Trp80, a broad aromatic side chain on a loop, was the most distinctive residue of this site. Around it lay the nonpolar Ile76 and Ala78, the basic Arg51, Arg75 and Lys82, the acidic Asp48, Glu73 and Glu118, and a proline-rich loop with Pro112 and Pro114. The target was a DUF192 domain-containing protein from Alteromonadaceae. The binder was an antibody Fv with a heavy chain (HC) and a light chain (LC). Residues marked HC or LC are the binder's, unmarked ones are the target's, and each chain is numbered sequentially. Structures and binding effects alike were computed with a model, not measured.

Target: MLRLLSLVFLVWVTTACTSVQADVVFGKARVKIGTLPDIFRVEFAHNDQQRAQGLMYRDELCPNCGMLFDFAESRIVAMWMKNTRVALDVAYFSEAGIISDIKTMAPYSLQPHPSSTEVRYALEMPAGWFAKNAVTVGQNIKIISAQKVKFR

Starting design, the first template: VH: EVQLVESGGGLVQPKGSLKLSCAASGFTLSEWTMNWVRQAPGKGLEWVARIEDESKNSATYYADSVKDRFTISRDDSQSMLYLQMNNLKTEDTAMYYCVRDLQGLPGPPDYITFQYWGQGTLVTVSA VL: DIQMTQSTSSLSASLGDRVTISCRASQDVGYGLNWYQQKPDGTVKVLIYYISNLMSGVPSRFSGSGSGTDYSLTISNLEQEDIATYFCQQGYSLPTTFGGGTKLEIK

The predicted pose of the binder on its target:
């Protein structure tokens, strides 16, 4: 089971022996959000394939689970909910960590949700998460660590 | 600050060749999709060519009106974008703008928006 | 290819007026509809992207709307600096295409 998933990932571009499709493997990140005392462990999307998939096809997301997106360089970005079954909120933030936008995104919606200014990162969390934790525009998100997926 | 500065325009005879350059600064060129857009005198804007960022193997696309005559290329190490124009025609007379995409990376949504524009360089094709 | 039509090529209005510039696409372009301003000196900048999103630094008197095939740019409280030609553009598919432009003049 696990070996097939690893093989399918490594040969996603060409190989399907038993109709198993390649899965995207995400990195890991640890983030400190606003004034909260906790360090949150989230999945990390750093390359084109990871960012394109995001949290698509997930049936559920744990209450403090999410995904950090790194766009490599500051830009106007937009997230959407194509093939995304769980409801999400997104916080857009700069390289300096300042949150510029928090937006609610409905499941399956194809509507783009752009940042209001150039940002380097997006953090997706379960819908309502930022409000529940009193996280607002102008607060900071610090990336404590970010680990990319390694090929061996 | 993002800056795009075109050069290499001028007067050329039909069937001649010309190479346009665009010096990019204020951003890392290899991370961005770039375009050329032109405007004939007294006319509207026309997209000419597109070259995707390094993560998409710098794939190229052309308007039908210039296909097989024009070649878009990039030198990311020098932060330069180019447009090689061959077999020029009088209808190629235009102001040529260097243009950077809004997003430039794969991901949702991938609609094309031209965020930053250079000042343009004039190409005149006349006998 | 997707054709973009701006039926009004030239428009005159007074300072302080509300002006609406129309754009029609030959097919649905989703959210891939943008508006550009070209000043008389030839400089071009994006005003509005994805139908209705205002680019940073663009005055709030500019707004965009529409869906499907019919789109509009509205300028409220027209100012002297708004003398320009305005273009719509579809970014839904290649070749990406522009409308013919609407030249705005102040009376």
């Amino acid at each position: 089971m696990l070996r097939l998933l690893s093989l399918v990932f490594l040969v996603w571009v060409t190989t399907a022996c038993t109709s198993v499709q390649a899965d995207v493997v995400f990195g890991k990140a640890r983030v400190k959000i606003g004034t909260l005392p906790d360090i949150f462990r989230v999945e990390f999307a750093h390359n084109d394939q990871q960012r394109a998939q995001g949290l698509m096809y997930r049936d559920e997301l744990c209450p403090n689970c999410g995904m950090l997106f790194d766009f490599a360089e500051s830009r106007i970005v937009a997230m959407w909910m194509k093939n995304t079954r769980v409801a999400l909120d997104v916080a857009y933030f700069s390289e300096a960590g300042i949150i510029s936008d928090i937006k609610t995104m409905a499941p399956y919606s194809l509507q783009p949700h752009p940042s209001s200014t150039e940002v380097r990162y997006a953090l997706e969390m379960p819908a309502g998460w930022f409000a529940k934790n009193a996280v607002t525009v102008g607060q900071n998100i610090k990336i404590i660590s970010a680990q990319k997926v390694k090929f061996r | 600050e993002v800056q795009l500065v075109e050069s290499g325009g001028g007067l050329v005879q039909p069937k001649g060749s010309l190479k346009l350059s665009c010096a990019a600064s204020g951003f890392t060129l290899s991370e961005w999709t770039m375009n050329w857009v032109r405007q004939a005198p007294g006319k509207g804007l026309e997209w000419v060519a597109r070259i995707e960022d390094e993560s998409k193997n710098s794939a190229t696309y052309y308007a039908d009106s210039v296909k097989d005559r024009f070649t878009i290329s990039r030198d990311d190490s020098q932060s330069m974008l180019y447009l090689q124009m061959n077999n020029l025609k009088t209808e190629d007379t235009a102001m040529y703008y260097c243009v950077r995409d809004l997003q430039g990376l794969p991901g949702p949504p991938d609609y094309i928006t031209f965020q930053y524009w250079g000042q343009g360089t004039l190409v005149t094709v006349s006998a | 290819d997707i054709q973009m039509t701006q039926s009004t090529s030239s428009l005159s209005a007074s300072l302080g007026d509300r002006v609406t510039i129309s754009c029609r696409a030959s097919q649905d372009v989703g959210y891939g509809l943008n508006w550009y301003q070209q000043k008389p000196d030839g400089t071009v900048k994006v005003l509005i992207y994805y139908i209705s999103n205002l680019m940073s630094g663009v005055p709030s008197r500019f707004s965009g709307s529409g869906s499907g095939t019919d789109y509009s740019l509205t300028i409220s409280n027209l100012e002297q600096e708004d003398i320009a030609t305005y273009f719509c553009q579809q970014g839904y598919s290649l070749p990406t295409t522009f409308g013919g432009g609407t030249k705005l003049e102040i009376k």

In the modelled starting complex, the third heavy-chain loop (CDR-H3) lay over the centre, with HC Leu102 on Ile76 and HC Pro108 and HC Pro109 on Trp80. HC Ser55 hydrogen-bonded to Asp48, and LC Tyr31, LC Tyr49 and LC Tyr50 covered the proline-rich loop.

## Trial 1: HC Gln103 to Asn, HC Pro106 to Val

The predicted outcome of this pair of CDR-H3 substitutions was a large gain in binding to the target, and the pair became the new template. HC Pro106 had only grazed Arg51. HC Val106 packed against Arg51, Phe71 and Met79, and its backbone hydrogen-bonded to Ala78 and Trp80. HC Asn103 gave up a backbone hydrogen bond to Arg75. A plausible reason for the gain is that a small nonpolar side chain suited Phe71 and Met79.

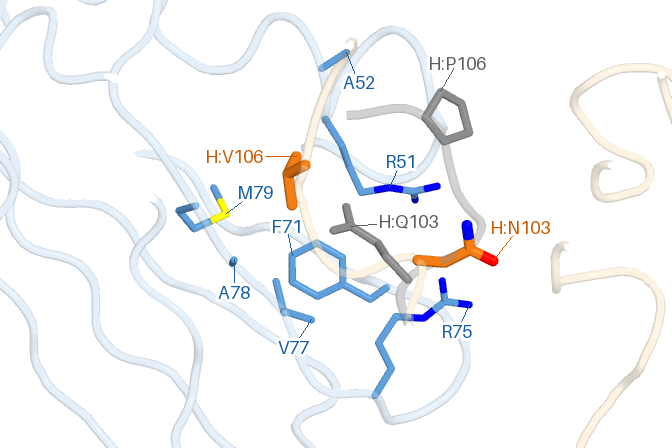
HC Pro106 to Val and HC Gln103 to Asn near Arg51, Phe71, Arg75 and Met79, with the old binder laid onto the new pose; old side chains gray, new ones orange, target residues blue. Throughout, dashed lines are the polar contacts of just the one model drawn; the text goes by what most predictions agree on, which may be fewer bonds.

## Trial 2: HC Gly104 to Asp, HC Leu105 to Ile, HC Val106 to Ile, LC Tyr49 to Phe

One would expect this variant, compared with the template, to bind the target more weakly; the template stayed. HC Ile105 left Ala78, Trp80 and Pro112 for Arg51, Phe71 and Arg75. HC Ile106 still packed on nonpolar neighbours but lost its backbone hydrogen bonds, while HC Asp104 held Ala78 through its side chain instead of its backbone. LC Phe49 (framework) kept its packing on Ile76 and Pro114. The lost backbone pairing may have mattered most, though the four substitutions were not separated.

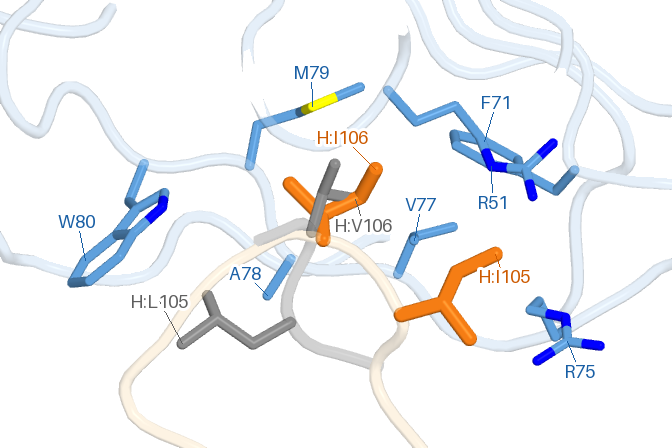
HC Val106 to Ile and HC Leu105 to Ile near Arg51, Phe71, Ala78 and Trp80.

## Trial 3: LC Tyr31 to Asn, LC Tyr49 to Asn

Carrying these two substitutions, the binder was predicted to be badly impaired in binding relative to the template, which was kept. LC Tyr31, in CDR-L1, had packed on Leu110, Gln111 and Pro112, and LC Tyr49 on Ile76 and Pro114. With asparagine at both positions, the model could not place the complex with confidence, so no new contacts can be read. Small polar side chains probably made poor substitutes for aromatic rings beside prolines.

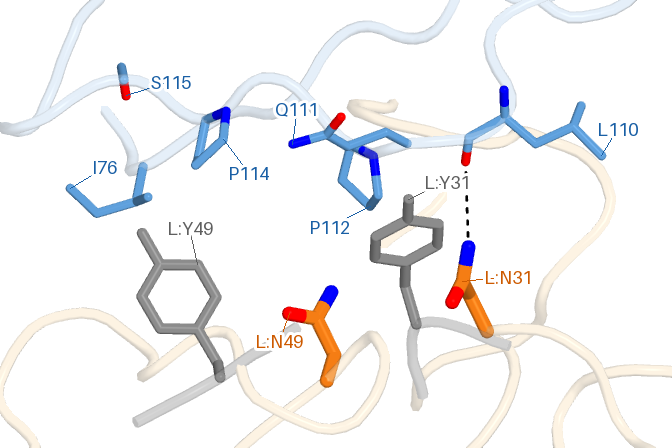
LC Tyr31 to Asn and LC Tyr49 to Asn near Ile76, Gln111, Pro112 and Pro114.

## Trial 4: HC Glu31 to Met, HC Glu54 to Lys, HC Asn103 to Ser, HC Val106 to Lys

This set left the predicted hold of the binder on the target much as it was, and the template did not change. HC Glu31, in CDR-H1, had sat near the like-charged Glu73; HC Met31 packed on Ala72 and Glu73. HC Lys106 lost the packing and backbone bonds of valine, and HC Leu105 moved from Ala78 and Trp80 to Arg51 and Phe71. The unchanged HC Lys56 gained a salt bridge with Asp48. HC Ser103 made only slight contact, and position 54 none before or after. Gains and losses may have cancelled.

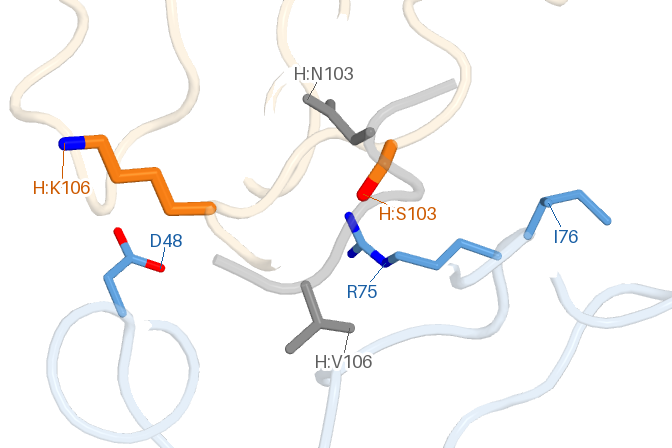
HC Val106 to Lys and HC Asn103 to Ser near Asp48, Arg75 and Ile76, with the old binder laid onto the new pose.

## Trial 5: HC Glu54 to Lys, HC Leu105 to Val

The outcome of this pair was a predicted loss of binding to the target, and the template stood. Position 54, in CDR-H2, again touched nothing in either form. HC Leu105 had packed on Ala78, Trp80 and Pro112, whereas HC Val105 merely grazed Ala78. The shorter side chain probably could not fill the space between Trp80 and Pro112.

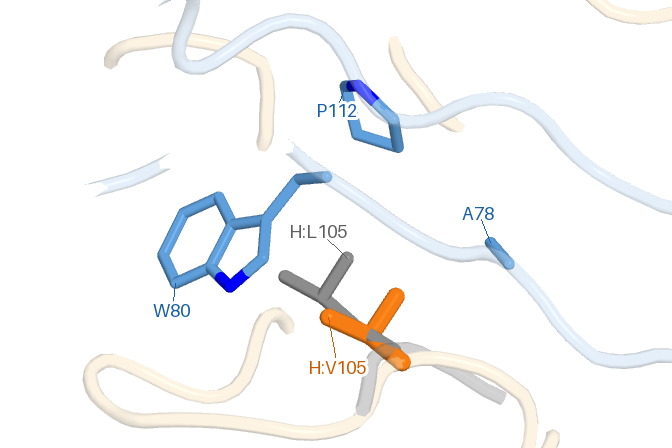
HC Leu105 to Val near Ala78, Trp80 and Pro112.

## Trial 6: HC Asn103 to Ser, HC Pro108 to Gly, HC Tyr116 to Arg, LC Tyr31 to Asn

One would expect this variant to bind the target far more weakly than the template, which was retained. Some contacts improved: HC Ser103 hydrogen-bonded to Arg75, and HC Arg116 formed a salt bridge with Glu118. But LC Asn31 kept only Pro112, HC Gly108 lost a backbone hydrogen bond to Lys82, and the unchanged HC Tyr111 came off Pro112. The new polar contacts probably did not repay the lost packing.

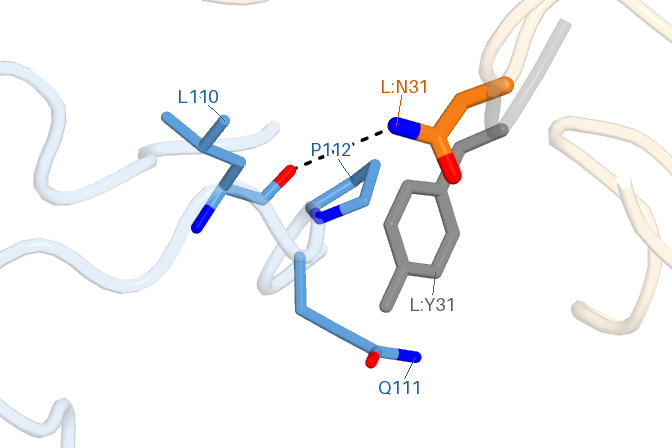
LC Tyr31 to Asn near Leu110, Gln111 and Pro112.

## Trial 7: HC Gly104 to Trp, HC Tyr116 to Phe

Carrying this CDR-H3 pair, the binder was predicted to be severely impaired in binding relative to the template, which remained in place. HC Gly104 had paired backbone to backbone with Ala78, and HC Tyr116 had lightly touched Glu118. The model gave no trustworthy placement for the variant. Tryptophan was probably too large where glycine had lain close to the target.

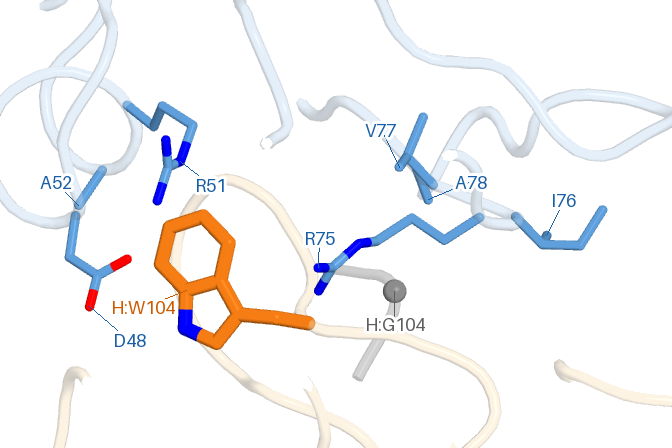
HC Gly104 to Trp near Arg51, Arg75, Ile76 and Ala78.

## Trial 8: HC Phe27 to Ile, HC Leu102 to Phe

This pair left the predicted hold of the binder on the target much looser than the template's, so the template was unchanged. Yet position 27, in CDR-H1, brushed Glu73 in both forms, and position 102, in CDR-H3, packed on Ile76 in both. The contacts do not explain the loss.

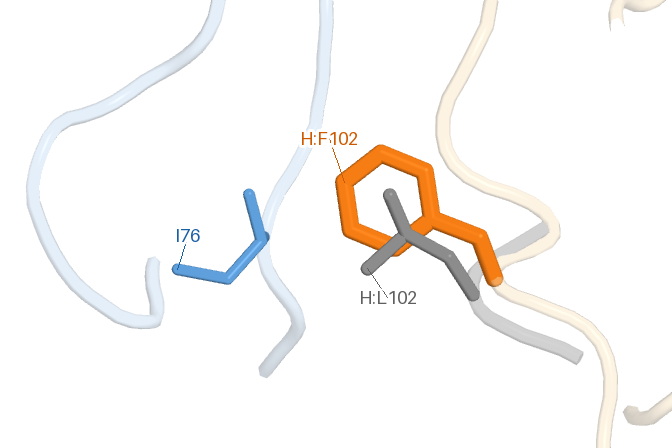
HC Leu102 to Phe near Ile76.

## Trial 9: HC Thr28 to Asn, HC Lys56 to His, HC Gly104 to Leu, HC Gln115 to His

The outcome of these four substitutions was a large predicted loss of binding to the target, and the template held. HC Leu104 packed on Ile76 but gave up the backbone pairing with Ala78. HC Asn28 lost the backbone hydrogen bond to Glu73, HC His115 no longer reached Glu118, and position 56 had no contact in either form. Hydrogen bonds from HC Trp32 to Glu73 and HC Ser55 to Asp48 also vanished. Losing so many polar contacts probably outweighed the added packing.

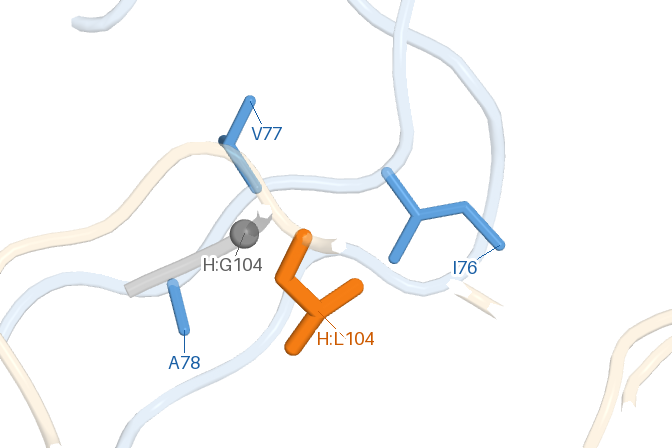
HC Gly104 to Leu near Ile76, Val77 and Ala78.

## Trial 10: HC Val106 to Leu, HC Pro108 to Tyr, HC Tyr111 to Leu, LC Tyr50 to Met

One would expect this variant, compared with the template, to bind the target much more weakly; nothing was carried forward. The binder shifted on the target. HC Leu106 and LC Met50 only grazed Ala78, HC Tyr108 lightly touched Trp80 and Lys82, and HC Leu111 lost Pro112 altogether. Giving up two tyrosines beside Pro112 may have contributed, but the four changes cannot be told apart.

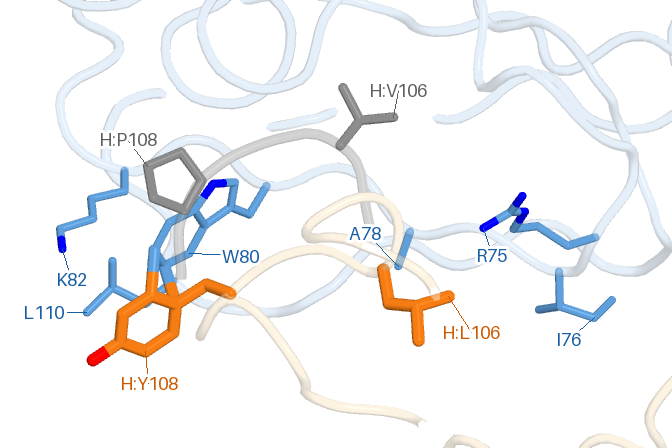
HC Val106 to Leu and HC Pro108 to Tyr near Ala78, Trp80 and Lys82, with the old binder laid onto the new pose.

## Trial 11: HC Trp32 to Leu, HC Asn103 to Gln, LC Asn53 to Tyr, LC Ser56 to Arg

Carrying these four, the binder was predicted to be heavily impaired in binding relative to the template, which was kept. LC Tyr53, in CDR-L2, stayed on Pro114 and added hydrogen bonds to Gln111 and the backbone of Pro112. LC Arg56 engaged Thr117, and HC Gln103 packed on Arg75. HC Leu32, however, lost both the hydrogen bond to Glu73 and the packing on Arg75, and the whole pose moved. Leucine, being nonpolar, could not replace that hydrogen bond, a likely part of the loss.

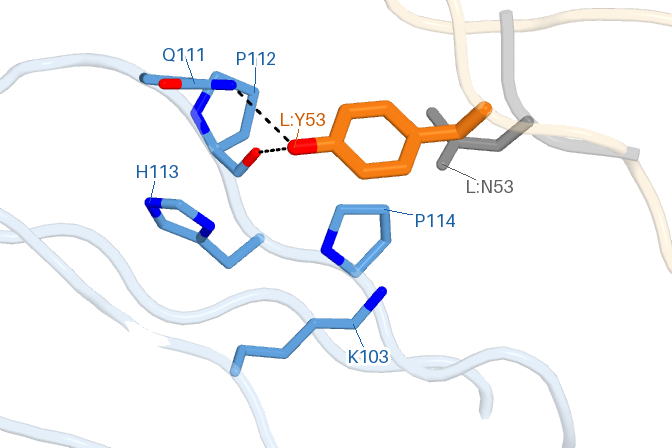
LC Asn53 to Tyr near Gln111, Pro112 and Pro114.

## Trial 12: HC Glu31 to Leu, HC Asp53 to Glu, HC Leu102 to Ile, LC Ser52 to Asn

This set left the predicted hold of the binder on the target tighter than the template's, and all four substitutions went into the new template. HC Leu31 packed on Ala72 and Glu73, where HC Glu31 had faced a like charge. HC Glu53 remained close to the like-charged Asp48, HC Ile102 still packed on Ile76, and LC Asn52 touched nothing. Relief of repulsion at Glu73 is the likeliest reason, though not an isolated one.

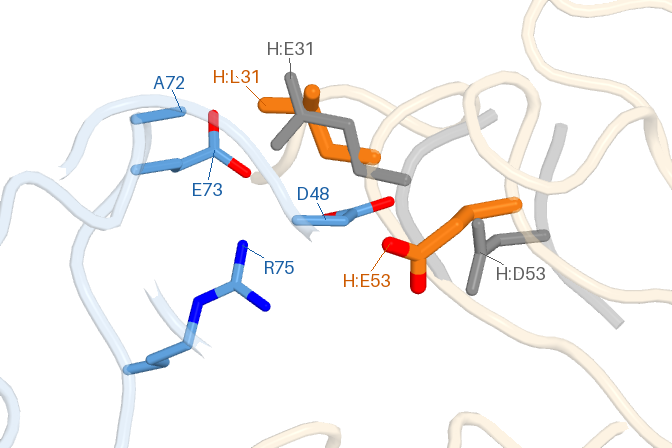
HC Glu31 to Leu and HC Asp53 to Glu near Asp48, Ala72, Glu73 and Arg75.

## Trial 13: HC Gly107 to Ser, LC Tyr31 to Leu

The outcome of this pair was a large predicted loss of binding to the target, leaving the template as it was. HC Ser107 gained a hydrogen bond and packing on Trp80, but neighbouring backbone hydrogen bonds to Trp80 and Lys82 disappeared. LC Leu31 kept Pro112 and lost Leu110 and Gln111. Leucine's lack of an aromatic ring may have counted against it.

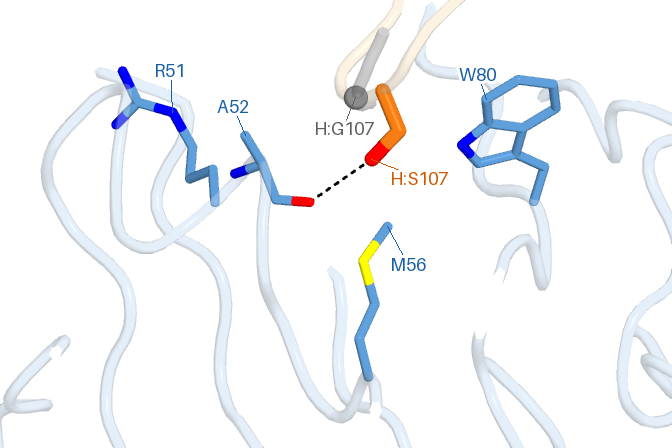
HC Gly107 to Ser near Arg51, Ala52 and Trp80.

## Trial 14: HC Ser55 to Asn, HC Val106 to Ile

One would expect this variant to bind the target more weakly than the template, which was not replaced. HC Asn55, in CDR-H2, only grazed Asp48, where serine had hydrogen-bonded. HC Ile106 lost valine's packing and backbone hydrogen bonds, keeping slight contact with Ala78 and Trp80. Either loss could be responsible.

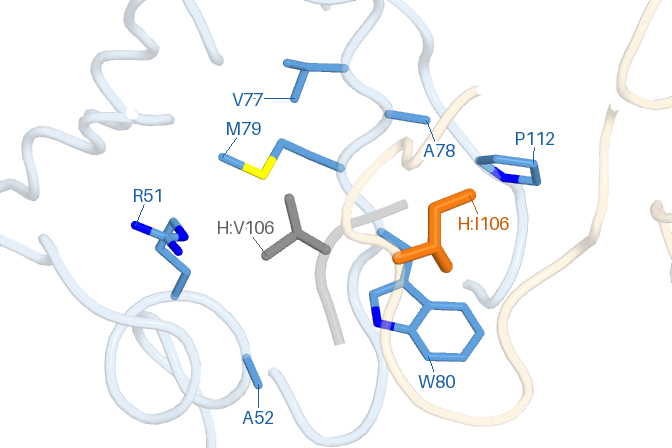
HC Val106 to Ile near Arg51, Ala78, Met79 and Trp80.

## Trial 15: HC Leu31 to Asn, HC Ser55 to Lys

Carrying this pair, the binder was predicted to be impaired in binding relative to the template, which stayed. HC Asn31 exchanged its packing on Ala72 and Glu73 for a hydrogen bond to Glu73. HC Lys55 formed a salt bridge with Asp48 but also sat near the like-charged Arg51. That repulsion may have offset the new attraction.

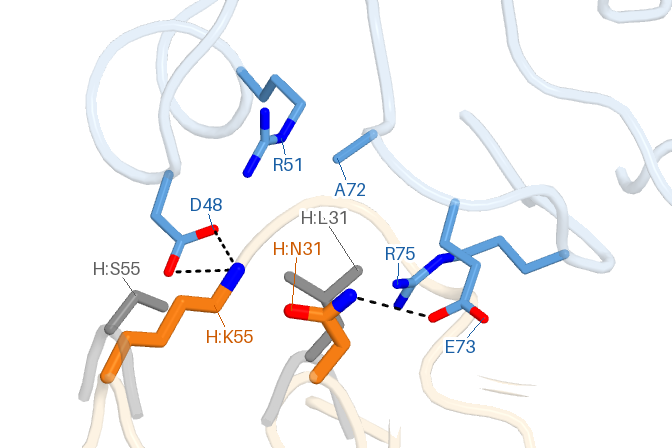
HC Leu31 to Asn and HC Ser55 to Lys near Asp48, Arg51, Ala72 and Glu73.

## Trial 16: HC Glu53 to Thr, HC Leu105 to Phe, HC Val106 to Lys, LC Ser93 to Asp

This set left the predicted hold of the binder on the target about as it was, so the template was not replaced. HC Phe105 kept leucine's packing on Ala78, Trp80 and Pro112. HC Lys106 packed on Arg51, Phe69, Met79 and Trp80 and kept the backbone pairing with Ala78. HC Thr53 and LC Asp93 made no steady contact. Lysine's long carbon chain probably stood in for valine's nonpolar surface.

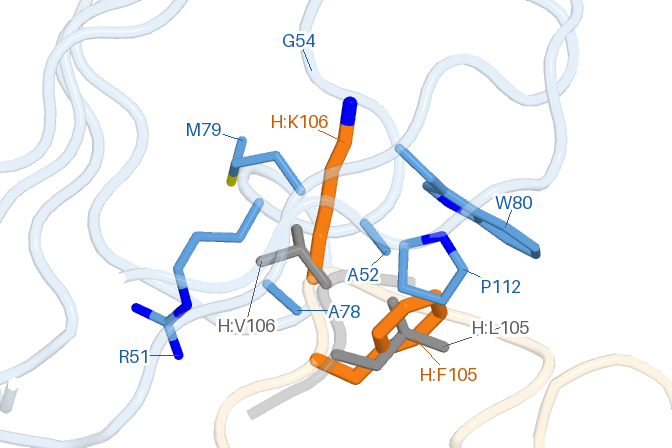
HC Val106 to Lys and HC Leu105 to Phe near Arg51, Ala78, Met79, Trp80 and Pro112.

## The final design

The best design was the template set in Trial 12, predicted to bind far better than the start: VH: EVQLVESGGGLVQPKGSLKLSCAASGFTLSLWTMNWVRQAPGKGLEWVARIEEESKNSATYYADSVKDRFTISRDDSQSMLYLQMNNLKTEDTAMYYCVRDINGLVGPPDYITFQYWGQGTLVTVSA VL: DIQMTQSTSSLSASLGDRVTISCRASQDVGYGLNWYQQKPDGTVKVLIYYINNLMSGVPSRFSGSGSGTDYSLTISNLEQEDIATYFCQQGYSLPTTFGGGTKLEIK

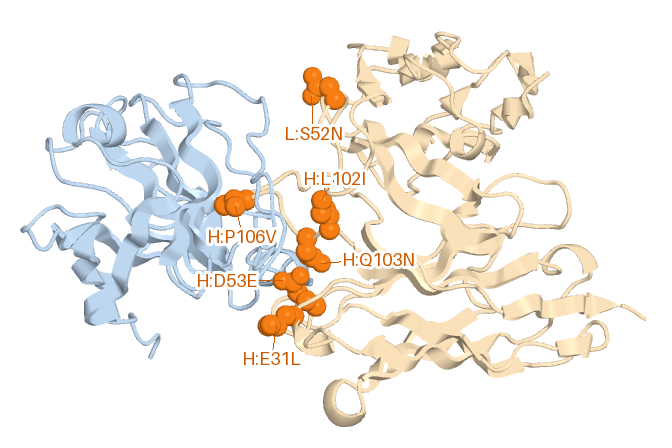
The whole final complex, target pale blue and binder pale orange, with side chains that differ from the start as orange spheres.

## What this target wants from a binder

The predictions favor a CDR-H3 that lies close against Ala78 and Trp80. At HC 105, they favor a side chain large enough to pack on Trp80 and Pro112: leucine or phenylalanine kept that contact, while valine and isoleucine lost it in weaker variants. At HC 106, valine did best and lysine was tolerated in two sets; isoleucine and leucine appeared only in losing sets. HC Gly104 is best left alone, since aspartate, tryptophan and leucine all came with losses, though never alone.

Near Glu73, the predictions favor a nonpolar side chain at HC 31 over a negative one, and keeping HC Trp32. Near Asp48, HC Ser55 is the safer choice, as asparagine and lysine both came with losses. Along the proline-rich loop, LC Tyr31 deserves protection: asparagine and leucine there accompanied large losses every time. LC Tyr49 tolerates less certain conclusions, but an aromatic ring kept its packing.

What to avoid is trading this packing and backbone pairing for isolated polar contacts. Most substitutions were tested in company, so these remain leanings, not rules.